# A nanobody against the GlcG protein

The target was the GlcG protein of a Dehalococcoidia bacterium.

Target sequence: MIEQQTLGLAEAEKAVTAMTEEASKGGRPMSMAVVDAWGNLISFARMNGASPLTARMAINKAYTAASFGIDTRNVNQWFKDAGKDVAWYDDHRLTVIHGGVAIRTKEGTLVGAIGTSGRHEDEDEALALVGKKALEDDI

Starting nanobody, numbered sequentially along the chain: EVKLVESGGGLVQPGGSLRLSCAASGSTFSKLAVGWYRQTPGKQRDLVADIDSDGDIYYGDSVKGRFTISRDNTKNTVYLQMNSLKPEDTAVYYCYGAEGFSKSYWGQGTQVTVSS

Structure prediction before any mutation:
Amino acid sequence: MIEQQTLGLAEAEKAVTAMTEEASKGGRPMSMAVVDAWGNLISFARMNGASPLTARMAINKAYTAASFGIDTRNVNQWFKDAGKDVAWYDDHRLTVIHGGVAIRTKEGTLVGAIGTSGRHEDEDEALALVGKKALEDDI
Amino acid sequence: EVKLVESGGGLVQPGGSLRLSCAASGSTFSKLAVGWYRQTPGKQRDLVADIDSDGDIYYGDSVKGRFTISRDNTKNTVYLQMNSLKPEDTAVYYCYGAEGFSKSYWGQGTQVTVSS
């Protein structure tokens, strides 16, 4: 029998609040998602005016980062280096677009992930890192 | 540091057109996401339209099909062509520039009034 540490609702809401506050300072409206260690959605926010696609993409980026245990930027690089296609995994939720960030404890345990969408993929990633930073004292 | 200066505001009748310009100085304009917000008294600023550094364009739902944003990196200028203006478009329009989440820049605003 194995215990699995994961993000809970309190941590997920803390991250979403931090990201919403940062994104509200200006720019295109965005969607933010936090998933647990298994890639299941815990908390989600869609800013007014963010398209339905941003909602799906934020969730999928979080799911992907949790599934691979690394940021989607690094998933993208891994597929390029290996000469493989993410479509071969036969999971339409997987995406290599930047903006998914894996969340690990100081001991290195994967506990969940954050995903965001609504701007350029590097800006999406920067916002997800704001959410991760907000959790630094909890993990 | 980037300085943004708007021009082109004014009074126009419903159904009319205006073209706003925003000239940028002091920094590398081509690396900015640039665009326009508007604000009516007592309300928060609404994003009207922007163009990111890769040229990808966003329009707010209330202006799609009526407004056109463009940028000219050789002139360090962003434009907003506003057609089919409605009284609801009355606001102060602000030019906005951003380098991701690290730095944002705002113009002083230009008044647009749509009234018969």

All structures and binding changes were computed from predicted interfaces rather than measured.

## Phenylalanine in place of Asp54 and Tyr58, aspartate in place of Ala98

In the binder's CDR2 loop, Asp54 hydrogen-bonded to target His120, and Tyr58 lay against target Arg28 and Pro29. CDR3's Ala98 had no steady partner. With these mutations, predicted affinity fell. No reliable pose emerged to show why.

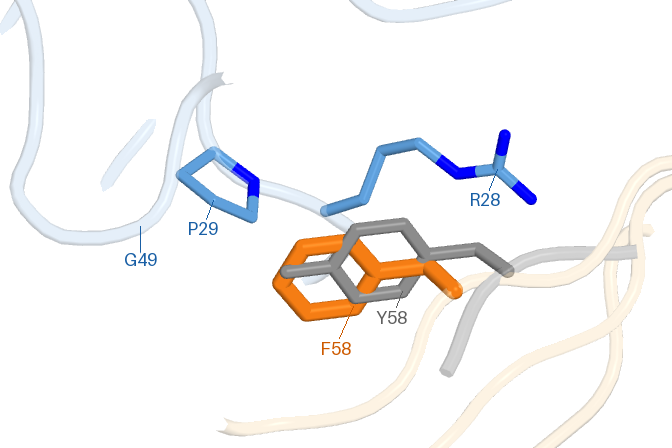
Phenylalanine (orange) in place of Tyr58 (gray), with target Arg28, Pro29 and Gly49 (blue). Only one of the repeated predictions is pictured each time, with dashes for its possible hydrogen bonds; the discussion ignores those that don't recur across predictions.

## Glutamate in place of Asp50, tyrosine in place of Asp56, histidine in place of Tyr96

Both CDR2 aspartates formed salt bridges with target Arg28, while CDR3's Tyr96 rested on target Gly26. The change impaired modelled binding. The pose was uncertain, but disturbed charge pairing was a plausible cause.

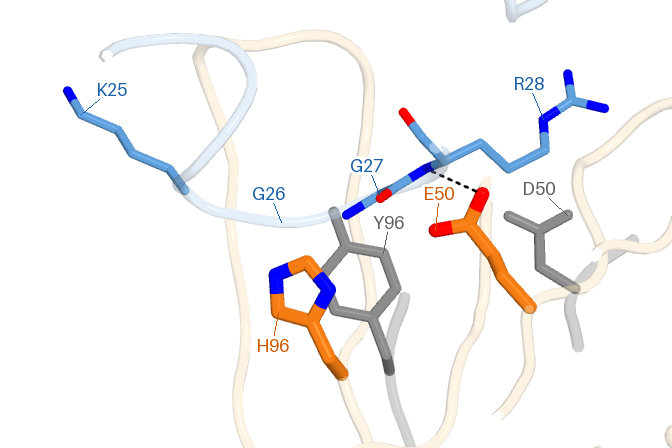
Glutamate in place of Asp50 and histidine in place of Tyr96, with target Lys25 through Arg28.

## Serine in place of Asp52 and Tyr58, glutamine in place of Ile57

Within CDR2, Asp52 grazed target Arg28 and His120, Ile57 grazed that arginine, and Tyr58 covered it. The predicted advantage went to the incumbent. The candidate could not be placed confidently; serine may have offered too little surface to replace a ring.

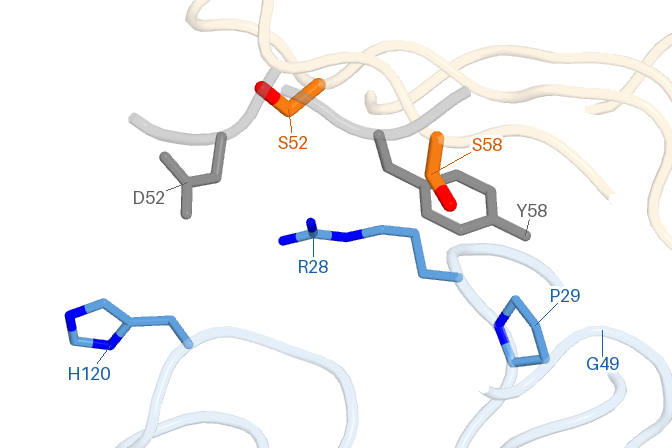
Serine in place of Tyr58 and Asp52, with target Arg28, Pro29 and His120.

## Lysine in place of Asp50, phenylalanine in place of Tyr58, alanine in place of Gly100

Binder Asp50 and Tyr58 engaged target Arg28, and CDR3's Gly100 brushed target Glu123. With these replaced, computed affinity dropped. No dependable pose resulted, though lysine would be expected to repel the arginine that aspartate had attracted.

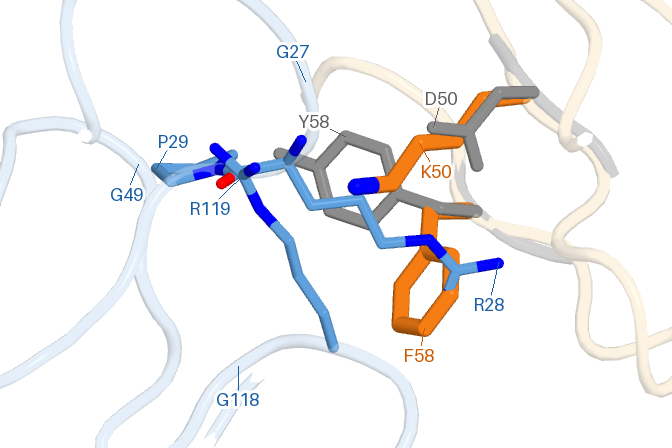
Phenylalanine in place of Tyr58 and lysine in place of Asp50, overlaid on the incumbent's pose, with target Arg28, Pro29 and Arg119.

## Leucine in place of Glu99, asparagine in place of Lys103

Neither original CDR3 residue touched the target consistently. Replacing them weakened predicted binding and left the pose unsettled. The contacts offered no explanation.

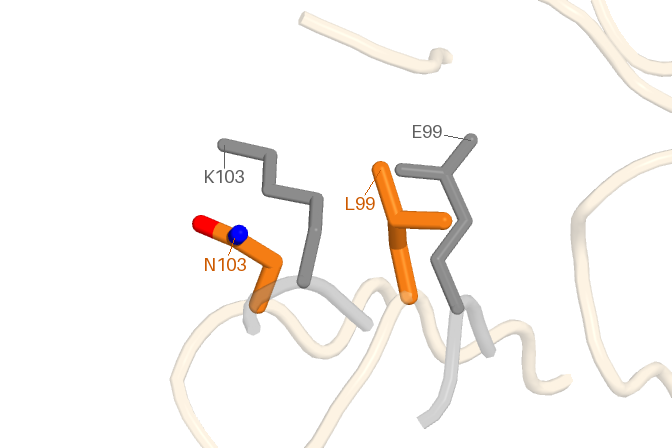
Leucine in place of Glu99 and asparagine in place of Lys103, with no target residue nearby.

## Phenylalanine in place of Tyr58, arginine in place of Ser104

Binder Tyr58 lay on target Arg28 and Pro29, while CDR3's Ser104 lacked a steady partner. Candidate and incumbent roughly tied in predicted binding, and neither mutation was kept.

Phenylalanine preserved the packing, suggesting that this contact did not need the hydroxyl. The arginine formed a salt bridge with target Glu22 and leaned on target Lys25, without evident net benefit.

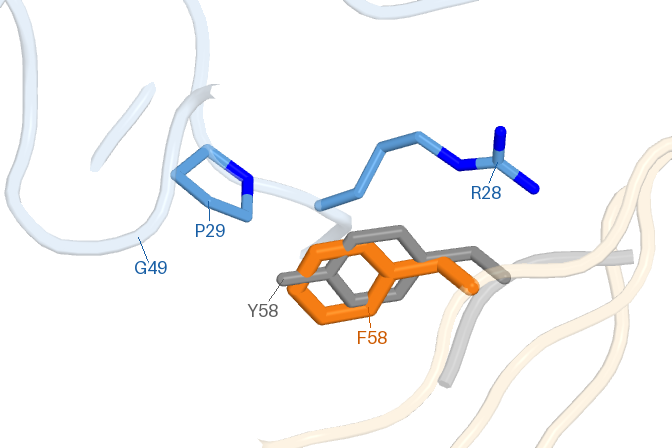
Phenylalanine in place of Tyr58, with target Arg28, Pro29 and Gly49.

## Glutamate in place of Asp56, glutamine in place of Ile57, isoleucine in place of Phe101

Binder Asp56 held target Arg28 by a salt bridge and a backbone hydrogen bond, while Ile57 skimmed it. CDR3's Phe101 nestled among target Glu22, Arg119, Glu123, Ala126 and Leu127. With these mutations, modelled affinity held about steady, and the incumbent stayed.

The arginine contacts survived, and isoleucine lost only target Glu123. Conserving charge and hydrophobic character apparently sufficed.

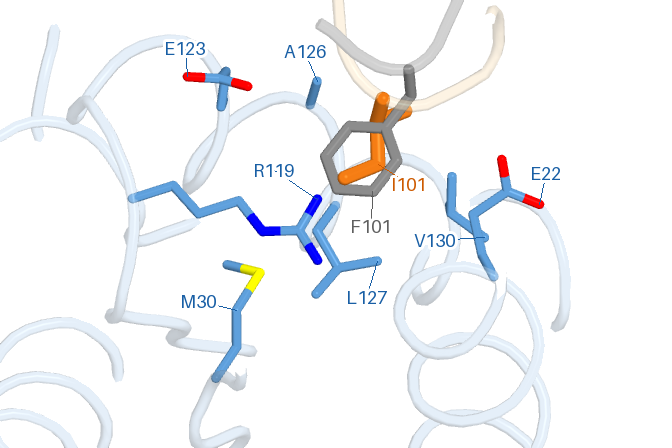
Isoleucine in place of Phe101, with target Glu22, Arg119, Glu123, Ala126 and Leu127.

## Glycine in place of Asp50, asparagine in place of Asp56 and Tyr58

All three original CDR2 residues converged on target Arg28. Their replacement impaired predicted binding. No trustworthy pose remained, probably because two negative charges and a ring had gone together.

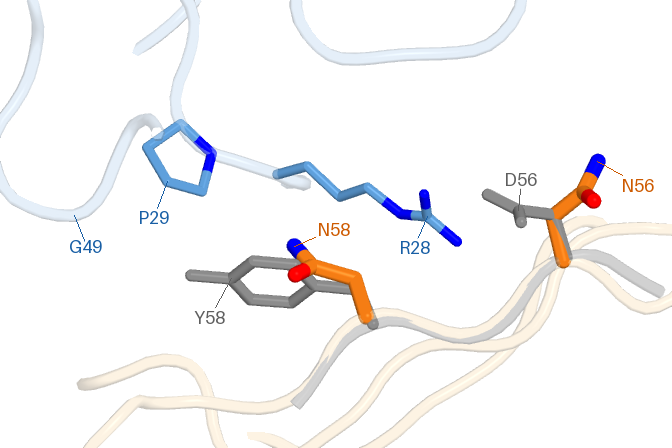
Asparagine in place of Tyr58 and Asp56, overlaid on the incumbent's pose, with target Arg28 and Pro29.

## Phenylalanine in place of Asp54, arginine in place of Ser104

Binder Asp54 hydrogen-bonded to target His120, and Ser104 made no lasting contact. The computed advantage went to the candidate, which became the incumbent.

Phenylalanine settled against target His120. Arginine met target Glu22 with a salt bridge and a hydrogen bond to its backbone, and lay along target Lys25. Binder Tyr96 gained hydrogen bonds to the backbone of target Gly26 and Gly27. Ring packing and charge pairing plausibly helped, but each mutation had appeared in another combination without a gain, and neither was tested alone.

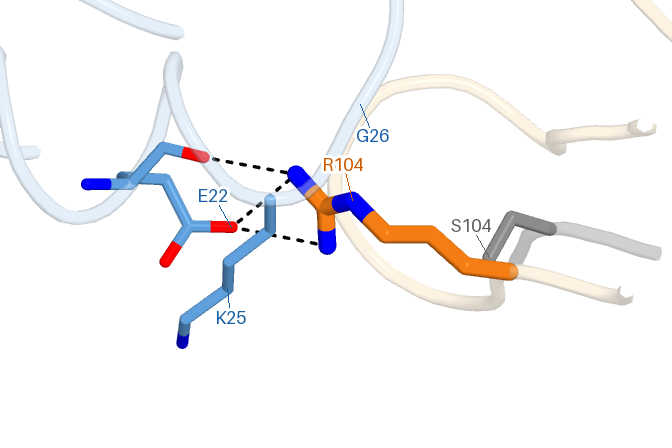
Arginine in place of Ser104, with target Glu22, Lys25 and Gly26.

## Serine in place of Asp50, glutamate in place of Tyr96, proline in place of Gly100

Binder Asp50 paired with target Arg28, Tyr96 bonded to target Gly26 and Gly27, and Gly100 grazed target Glu123. With these mutations, predicted affinity fell sharply. The pose was unresolved; lost charge pairing, lost ring packing or a constrained CDR3 could each have contributed.

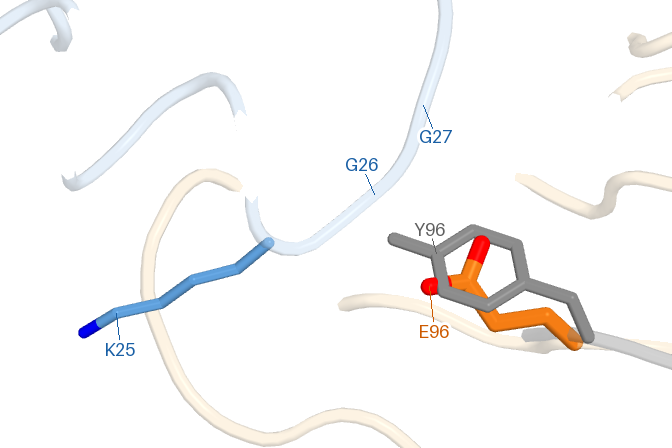
Glutamate in place of Tyr96, with target Lys25, Gly26 and Gly27.

## Serine in place of Ala98, leucine in place of Glu99, asparagine in place of Lys103

None of these CDR3 positions had a steady target contact. Changing them weakened computed binding. Serine brushed target Glu123, the others stayed unengaged, and binder Tyr96 lost its hydrogen bond to target Gly26. An indirect effect on loop shape was possible.

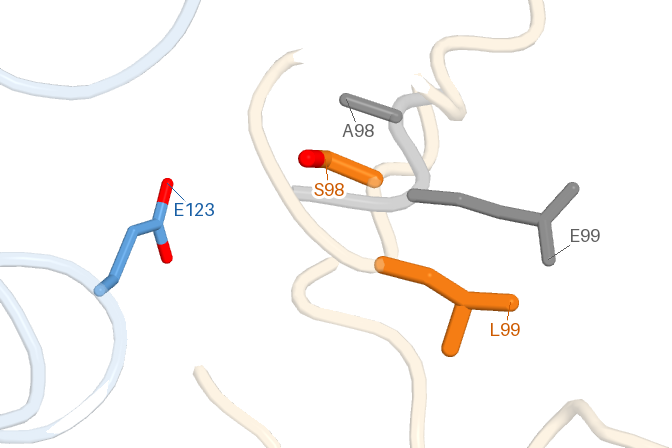
Serine in place of Ala98 and leucine in place of Glu99, with target Glu123.

## Proline in place of Ile51 and Arg104, valine in place of Phe54

CDR2's Ile51 scarcely reached target Arg28, Phe54 rested on target His120, and Arg104 engaged target Glu22 and Lys25. The prediction favored the incumbent by a wide margin. No credible pose emerged; besides removing contacting side chains, the mutations may have distorted the backbone through the prolines.

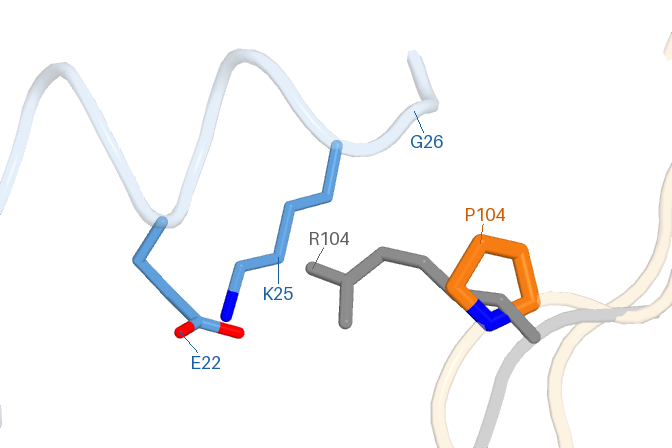
Proline in place of Arg104, overlaid on the incumbent's pose, with target Glu22, Lys25 and Gly26.

## Glycine in place of Asp56, tyrosine in place of Arg104

Binder Asp56 and Arg104 formed salt bridges with target Arg28 and Glu22, respectively. With both replaced, modelled affinity declined.

Glycine kept the backbone hydrogen bond to target Arg28, and tyrosine touched only target Lys25. Binder Tyr96 lost its hydrogen bond to target Gly26. A new salt bridge from binder Asp52 to target Arg28 apparently could not offset the losses.

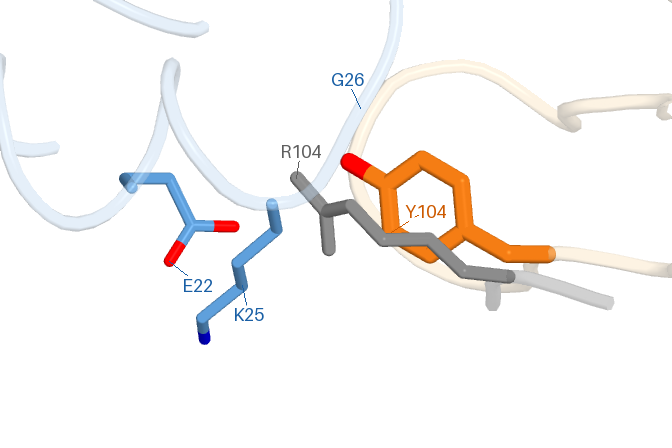
Tyrosine in place of Arg104, with target Glu22, Lys25 and Gly26.

## Histidine in place of Tyr96, lysine in place of Phe101

Binder Tyr96 covered target Gly26 and Gly27, while Phe101 occupied the mostly helical patch around target Ala126 and Leu127. Severe impairment of predicted binding followed. The pose was unreliable, but a charge would probably suit that patch poorly, and histidine offered a smaller ring.

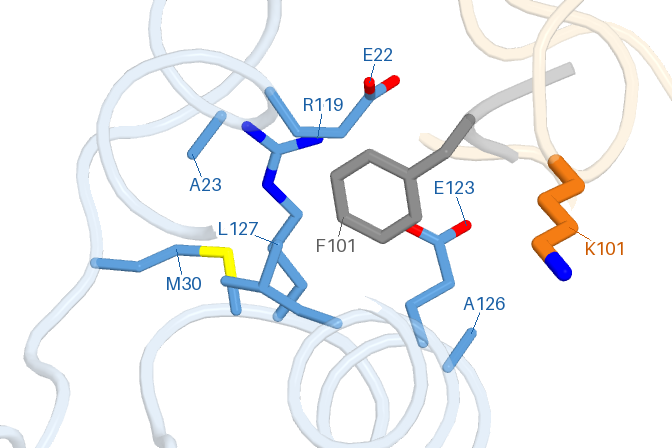
Lysine in place of Phe101, overlaid on the incumbent's pose, with target Glu22, Arg119, Ala126 and Leu127.

## Serine in place of Ala33, tryptophan in place of Tyr58

CDR1's Ala33 had no regular partner, and Tyr58 lay against target Arg28 and Pro29. The predicted advantage went to the candidate, and both mutations were carried forward.

Tryptophan kept the same partners, and serine lightly touched target Glu123. The broader ring may have covered arginine and proline better, although serine's contribution could not be separated.

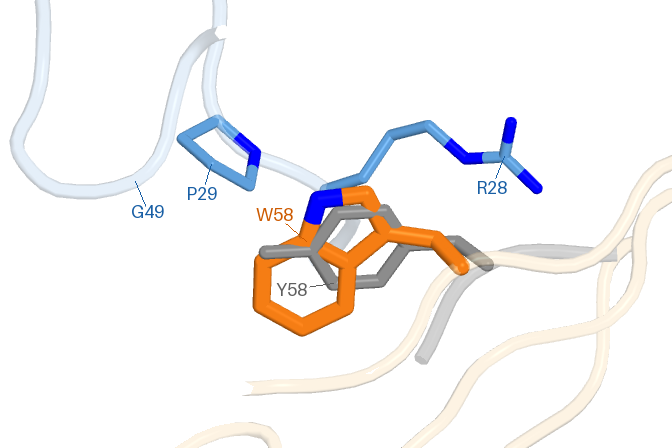
Tryptophan in place of Tyr58, with target Arg28, Pro29 and Gly49.

## Asparagine in place of Gly55 and Lys103, glutamine in place of Ile57

CDR2's Gly55 and CDR3's Lys103 lacked steady contacts, and Ile57 grazed target Arg28. With these mutations, predicted affinity rose, and all were kept. The new residues engaged the target no more than the old, leaving the gain unexplained.

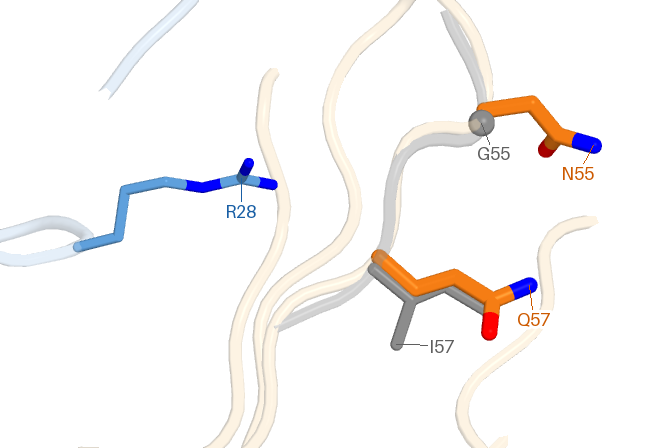
Glutamine in place of Ile57 and asparagine in place of Gly55, with target Arg28.

## What the target wanted from a binder

The last candidate was the best overall, carrying Ser33, Phe54, Asn55, Gln57, Trp58, Asn103 and Arg104. Its predicted binding was far better than the starting design's, and its interface was modelled with moderate confidence.

Final sequence: EVKLVESGGGLVQPGGSLRLSCAASGSTFSKLSVGWYRQTPGKQRDLVADIDSFNDQWYGDSVKGRFTISRDNTKNTVYLQMNSLKPEDTAVYYCYGAEGFSNRYWGQGTQVTVSS

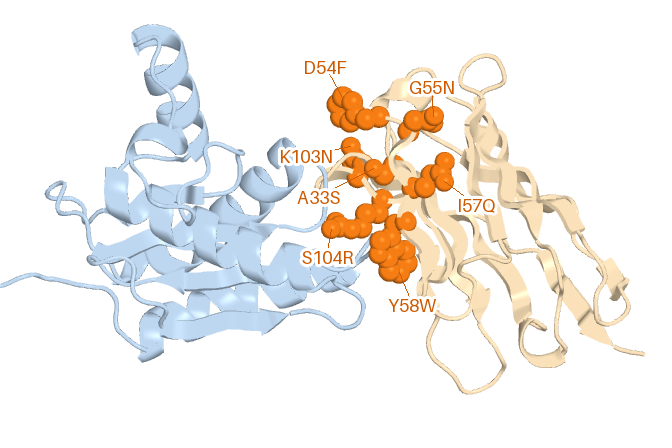
The final complex, with the target pale blue, the binder pale orange and mutated side chains as orange spheres.

The predictions favored surrounding target Arg28 with acidic side chains at binder positions 50 (aspartate) and 56, and an aromatic ring at 58, tryptophan in the best design. Binder Tyr96 and framework residues Tyr37 and Leu47 held the adjoining glycines of the target loop. Elsewhere, the favored binder had a hydrophobic residue at 101 against the target helices, and combined Phe54 on target His120 with Arg104 on target Glu22.

The combinations to avoid, by these predictions, removed the acids at binder positions 50 or 56, put small polar residues at 58, replaced Tyr96, charged position 101, introduced prolines, or paired Leu99 with Asn103. Because mutations always came in groups, each single-position preference remained an inference.